# Pairing a minibinder with an exposed strand of a DUF3168 protein

A glutamate stood midway along an exposed strand of the target, a DUF3168 domain-containing protein from Phyllobacteriaceae, with several side chains of a 69-residue minibinder gathered around it. All structures and binding outcomes described here came from computation rather than experiment.

Target: MSAALELQAAIVSALRQAPGLLTALGGPHIYDDVPDTRRPPYVQIGSVETLDWSTGTEEGEEHFVEIAAWSETNGRQAVALLAEAIRLALAALAGPLPGHALVNLSHEATRTEPVSGDRHFRAILSFRAVTEPLAP

Starting binder: MKKVSKEELKRLAKEKGARLRMLLFRGNIVNYFIDKDGNLYVYMEVEEKYKKTIEEKLERSRERYLARR

That glutamate, the target's Glu49, met the binder's Arg21, Leu23, Tyr32, Ser61 and Arg64. The binder's first strand paired with the target backbone at Val48 and Thr50, and its second helix lay alongside. Each candidate carried edits to the parent sequence, the best binder so far, and was compared with it.

## The paired strand and its neighbors

The first candidate combined R19N, L24Y and R26Y. Binder Arg19 had hydrogen-bonded to the target's Asp52 backbone, Leu24 had rested against target Ala4, Leu5, Gln8 and Val48, and Arg26 had formed a salt bridge with target Asp32. Predicted binding was reduced. No reliable pose emerged, leaving the cause unclear.

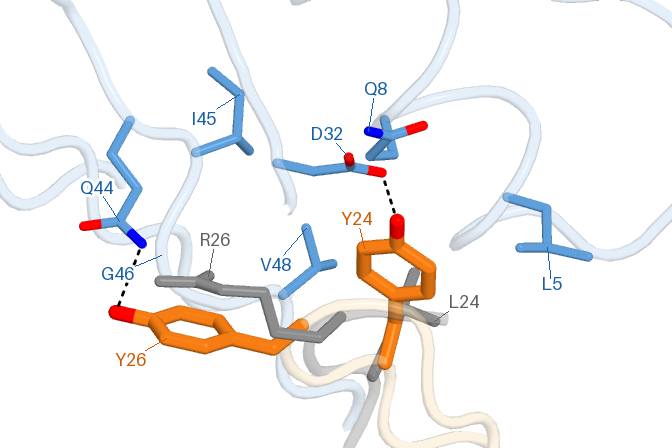
R26Y and L24Y near target Leu5, Gln8, Asp32 and Val48, with old side chains gray, new ones orange and target residues blue. These views use one predicted model apiece and draw its polar contacts as dashes; the text goes by what most predictions agree on, which may be fewer bonds.

R19H, F25S and K57Q replaced the arginine at target Asp52, a ring over target Gly46 and Ser47, and a lysine paired with target Glu66. The set was predicted to be neutral, and the parent stayed. Ser25 and Gln57 hydrogen-bonded to the target's Gly46 backbone, perhaps offsetting the lost salt bridges.

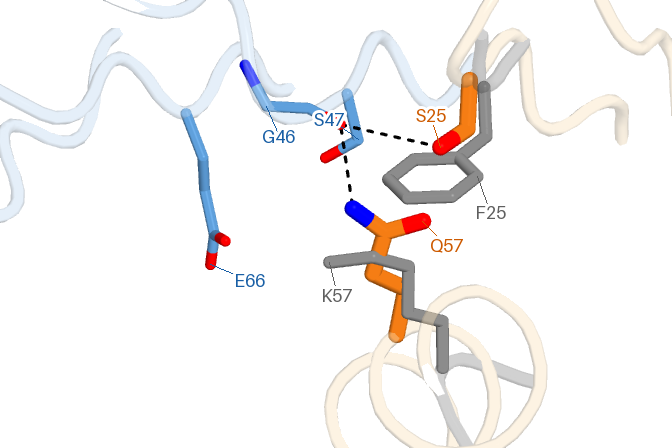
K57Q and F25S beside target Gly46, Ser47 and Glu66.

Y32F removed a hydroxyl bonded to target Glu49, while R60K and Y65F changed helix residues without steady target contacts. This candidate was computed to be favorable and became the parent. Phe32 still lay against Glu49, suggesting that the hydroxyl was dispensable, but the contacts did not explain the gain.

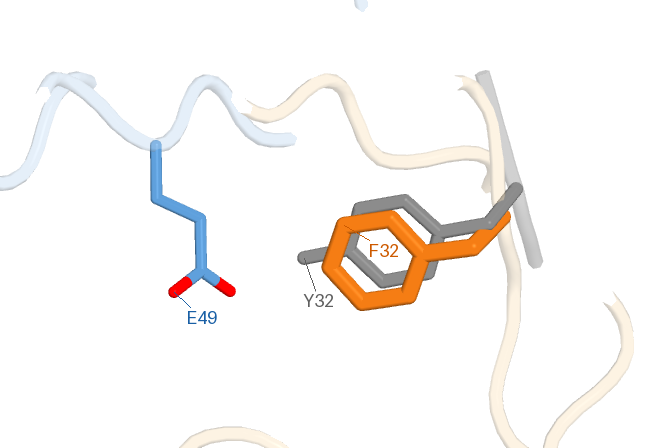
Y32F next to target Glu49.

Next came R21Y, M22Q and S61H. Binder Arg21 and Ser61 had both held target Glu49, and Met22 had touched target Thr50 and Trp53. The edits were predicted to be deleterious. The binder's placement became uncertain, possibly because the carboxylate lost well-suited partners to bulky rings.

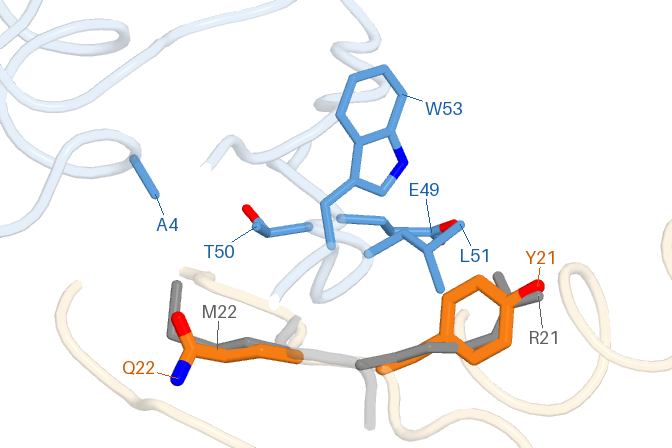
M22Q and R21Y near target Glu49, Thr50, Leu51 and Trp53.

R19K, M22P and F25V altered residues that had contacted target Leu51 and Asp52, Thr50 and Trp53, and Gly46 and Ser47, respectively. Predicted binding was greatly reduced, and no dependable pose remained. Proline lacks the amide hydrogen used in strand pairing, making it the likeliest cause.

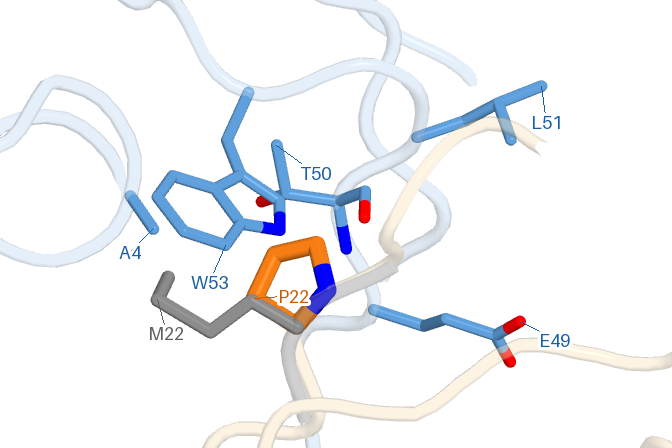
M22P, laid onto the earlier design's pose, near target Thr50 and Trp53.

F25V was also tried with R26Y, replacing the ring over target Gly46 and Ser47 and the arginine against target Asp32, Asp33 and Gln44. The pair was computed to be unfavorable. Val25 kept contact with Ser47, but Tyr26 only grazed the acidic patch, which probably suited a positive charge better.

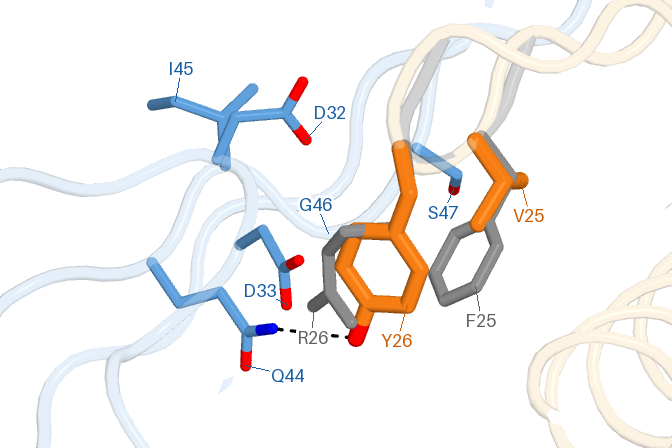
R26Y and F25V near target Asp32, Asp33, Gln44 and Ser47.

M22E exchanged the methionine lying against target Thr50 and Trp53, and T53G changed a helix residue with no steady contact. Predicted binding was improved, and both edits were carried forward. Binder Glu22 kept only the backbone bond to Thr50, while Arg19 bonded to the target's Asp52 backbone and Lys57 paired with target Glu66. The benefit may have been indirect.

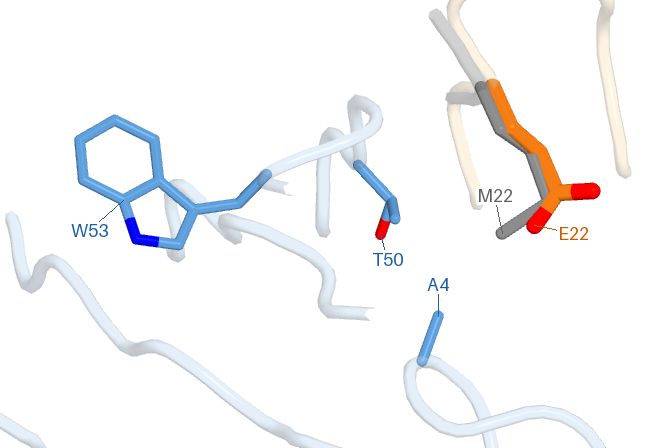
M22E beside target Ala4, Thr50 and Trp53.

R19E and E22F changed the residues bonded to the backbone of target Asp52 and Thr50. They were predicted to be strongly deleterious. The binder adopted a different pose, with Glu19 at target Pro35 and Phe22 among target Val34, Tyr42 and Trp70.

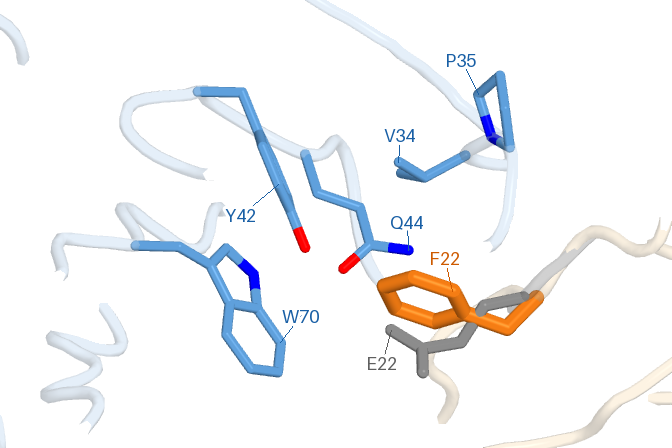
E22F near target Val34, Tyr42 and Trp70, with the old binder laid onto the new pose.

R19E was then paired with E22R, at the same contacts with target Asp52 and Thr50. This too was computed to be highly unfavorable. The binder again shifted, and Arg22 formed a salt bridge with target Asp36. The shared R19E was the natural suspect, since Asp52 could repel a glutamate, though it was never tested alone.

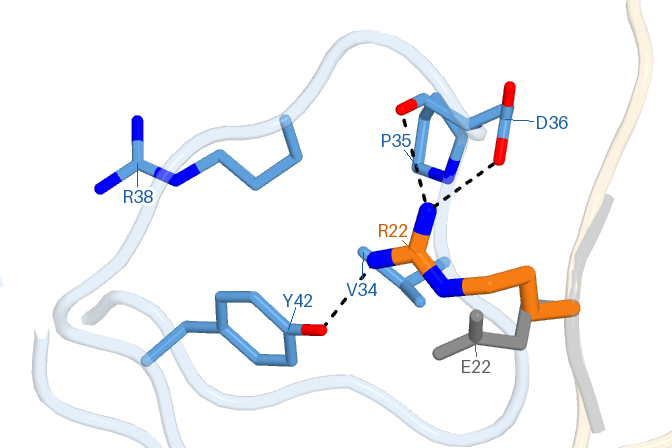
E22R near target Val34, Asp36 and Tyr42, with the old binder laid onto the new pose.

## The helix over the sheet

K57Q and R64D removed salt bridges to target Glu66 and Glu49; binder Arg64 had also leaned on target Phe64. Predicted binding was reduced. Gln57 hydrogen-bonded to target Ser47, whereas Asp64 found no steady partner, plausibly being too short and wrongly charged for Glu49.

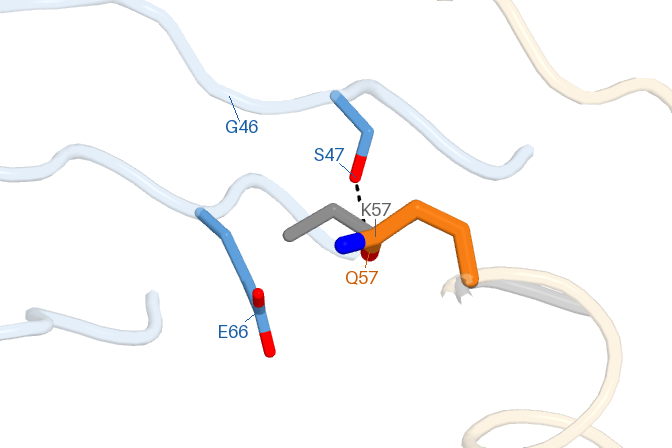
K57Q among target Gly46, Ser47 and Glu66.

Another candidate joined K57Q to R19L, replacing the partners of target Glu66 and the Asp52 backbone. It was predicted to be beneficial and became the parent. Leu19 only brushed Asp52, Gln57 again bonded to target Ser47, and binder Lys60 reached Glu66, perhaps standing in for the old lysine. This pointed to R64D as the previous candidate's liability.

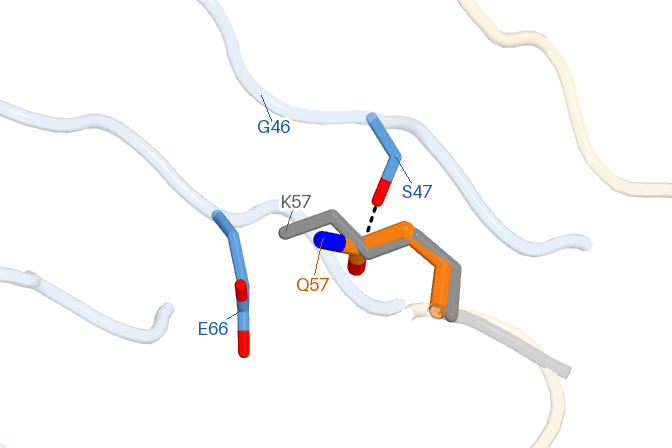
K57Q with target Gly46, Ser47 and Glu66.

## The strand's ends and the flanking contacts

L24I, F25W and R26S changed the leucine against target Ala4, Leu5 and Val48, the ring loosely over Gly46 and Ser47, and the arginine at Asp32, Asp33 and Gln44. The combination was computed to be unfavorable. Ile24 preserved its contacts and Trp25 bonded to the target's Gly46 backbone, but Ser26 scarcely reached the aspartates, the likely cost.

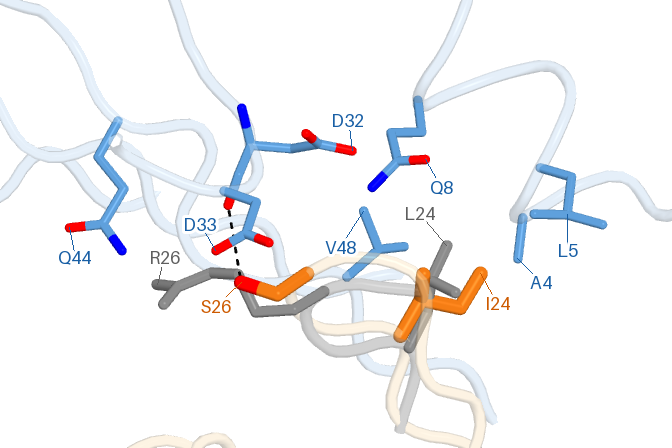
L24I and R26S near target Leu5, Asp32, Asp33 and Val48.

L20F, R26F and R64M replaced a leucine skimming target Thr50 and Leu51 and the arginines at target Asp32 and Glu49. Predicted binding was sharply reduced. No convincing pose was found, perhaps because both acidic spots lost a positive partner.

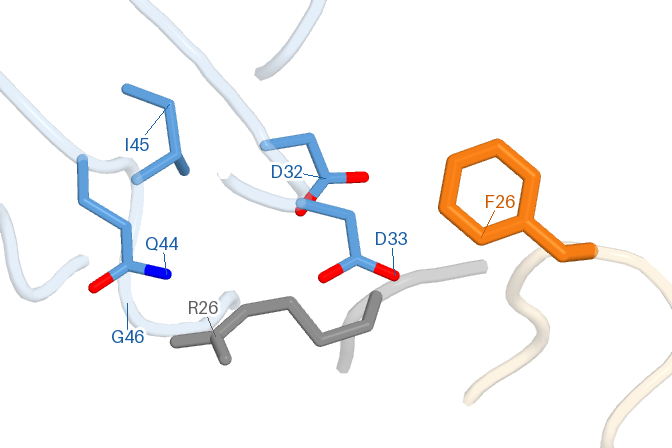
R26F, laid onto the earlier design's pose, near target Asp32, Asp33 and Gln44.

R26F returned with E22R and R68Y. The old residues had engaged target Asp32, the Thr50 backbone, and Glu62 and Phe64, respectively. The set was predicted to be severely deleterious. The pose was again unreliable, and the loss of arginines facing carboxylates offered a plausible reason.

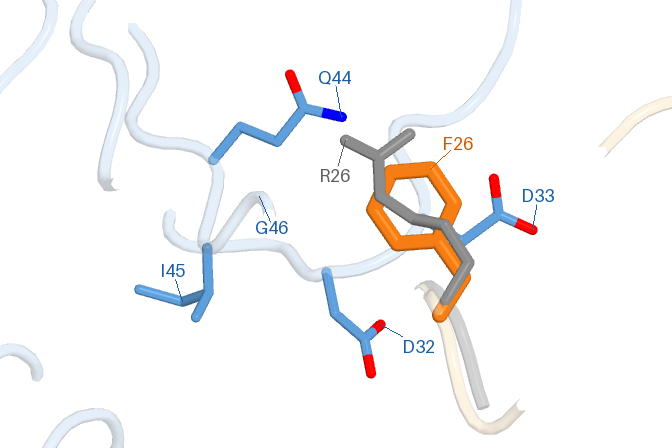
R26F near target Asp32, Asp33 and Gln44.

K2R changed a residue without steady contacts, and L24N replaced the leucine against target Ala4, Leu5 and Val48. Together they were computed to be very unfavorable. Arg2 stayed uninvolved, while Asn24 kept the backbone bond to Val48 and hydrogen-bonded to target Gln8. Lost hydrophobic contact may have mattered in this sequence, but hardly explained so large a drop.

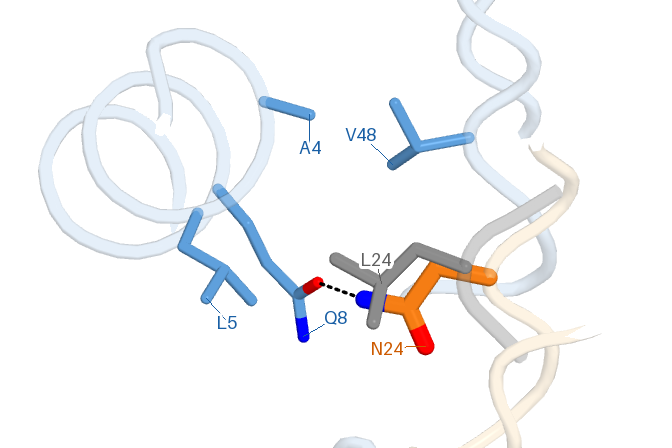
L24N beside target Ala4, Leu5, Gln8 and Val48.

L23K, L24T and R26D replaced the leucines against target Glu49 and Leu5, and the arginine at target Asp32. Predicted binding was much reduced. The binder had no trustworthy placement; an aspartate facing the target's Asp32 and Asp33 may have been repelled.

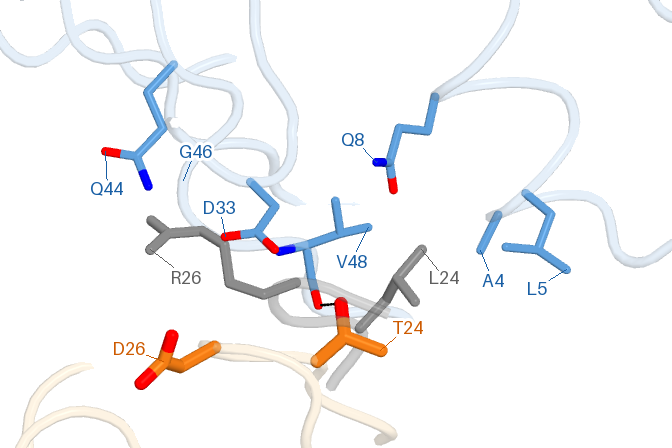
L24T and R26D near target Leu5, Asp33, Gln44 and Val48.

L20M and E22V changed the residue skimming target Thr50 and Leu51 and the one backbone-paired with Thr50. They were predicted to be deleterious. Met20 remained peripheral and Val22 kept the pairing, but binder Lys60 lost its close contact with target Glu66. Little else accounted for the decline.

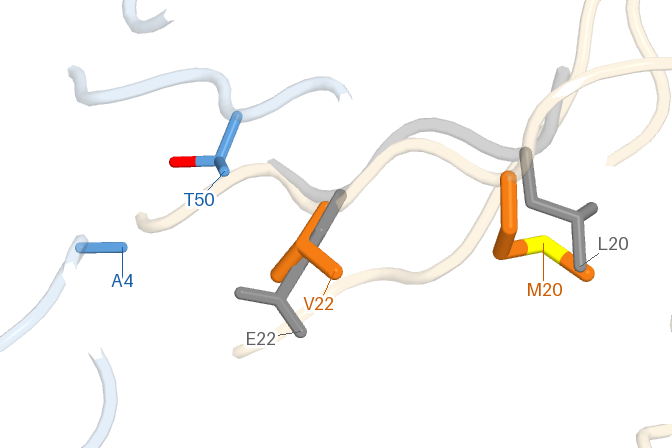
E22V and L20M near target Ala4 and Thr50.

L19I, K60Y and R64A replaced a light contact with target Asp52 and the salt bridges to target Glu66 and Glu49. The result was computed to be strongly unfavorable. Ile19 lay against target Leu51, Tyr60 grazed target Arg111 and Arg122, and Ala64 made no steady contact. The helix had probably lost too much charge complementarity.

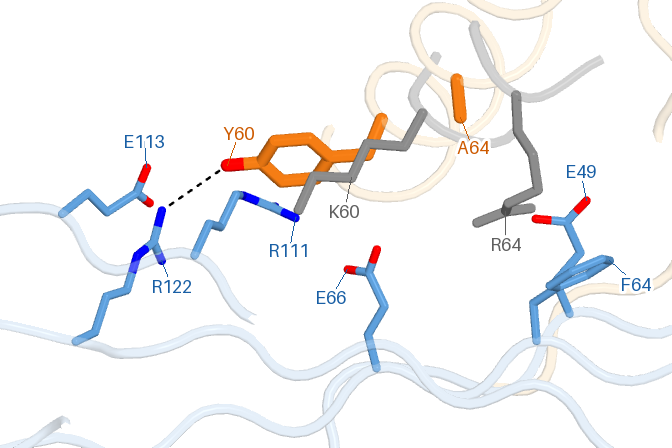
K60Y and R64A near target Glu49, Phe64, Glu66 and Arg111.

L19K, E22V and L24N changed the residues near target Asp52, paired with Thr50, and against Ala4, Leu5 and Val48. Predicted binding was improved, and this candidate became the parent. Lys19 hydrogen-bonded to the target's Asp52 backbone, while Val22 and Asn24 kept only their strand pairing. The lysine may have helped, but all three substitutions had appeared in less favorable candidates, so their effects seemed to depend on context.

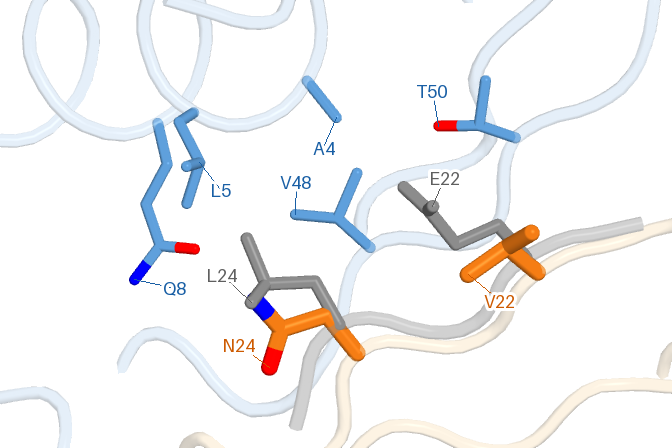
L24N and E22V near target Leu5, Gln8, Val48 and Thr50.

## What the site asked of a binder

That candidate was the best overall, with a confidently modelled interface and predicted binding far better than at the start. It differed from the starting binder by R19K, M22V, L24N, Y32F, T53G, K57Q, R60K and Y65F.

Final binder: MKKVSKEELKRLAKEKGAKLRVLNFRGNIVNFFIDKDGNLYVYMEVEEKYKKGIEEQLEKSRERFLARR

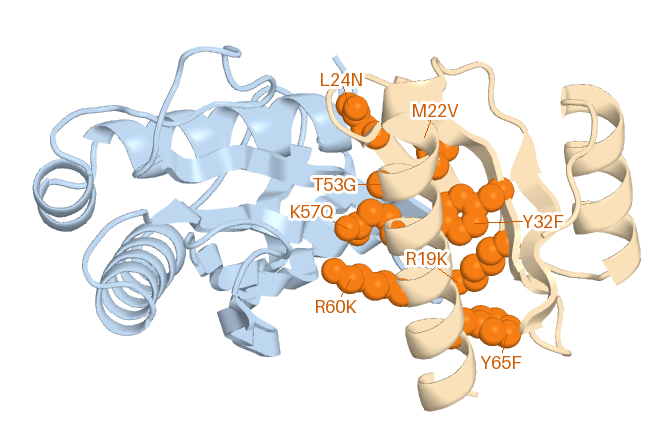
The final complex, with the target pale blue, the binder pale orange and side chains that differ from the start as orange spheres.

The predictions favored a strand whose positions 22 and 24 paired with the backbone of target Thr50 and Val48; hydrophobic side-chain contacts there were not essential. Around target Glu49 they favored binder Arg21, Ser61 and Arg64, with Leu23 and Phe32 alongside. On the helix, Gln57 suited target Ser47 and Glu66, and Lys60 and Arg68 matched target Glu66 and Glu62. Position 19 accepted lysine, arginine or leucine near target Asp52.

Binder Arg26 ended up bonded to target Gln44 and the Gly46 backbone, so its value may have extended beyond charge. Every candidate that replaced Arg26 or Arg64 had reduced predicted binding, though always with other edits present. The predictions argued for keeping both, and for avoiding proline in the paired strand and acidic side chains at binder positions 19, 26 and 64.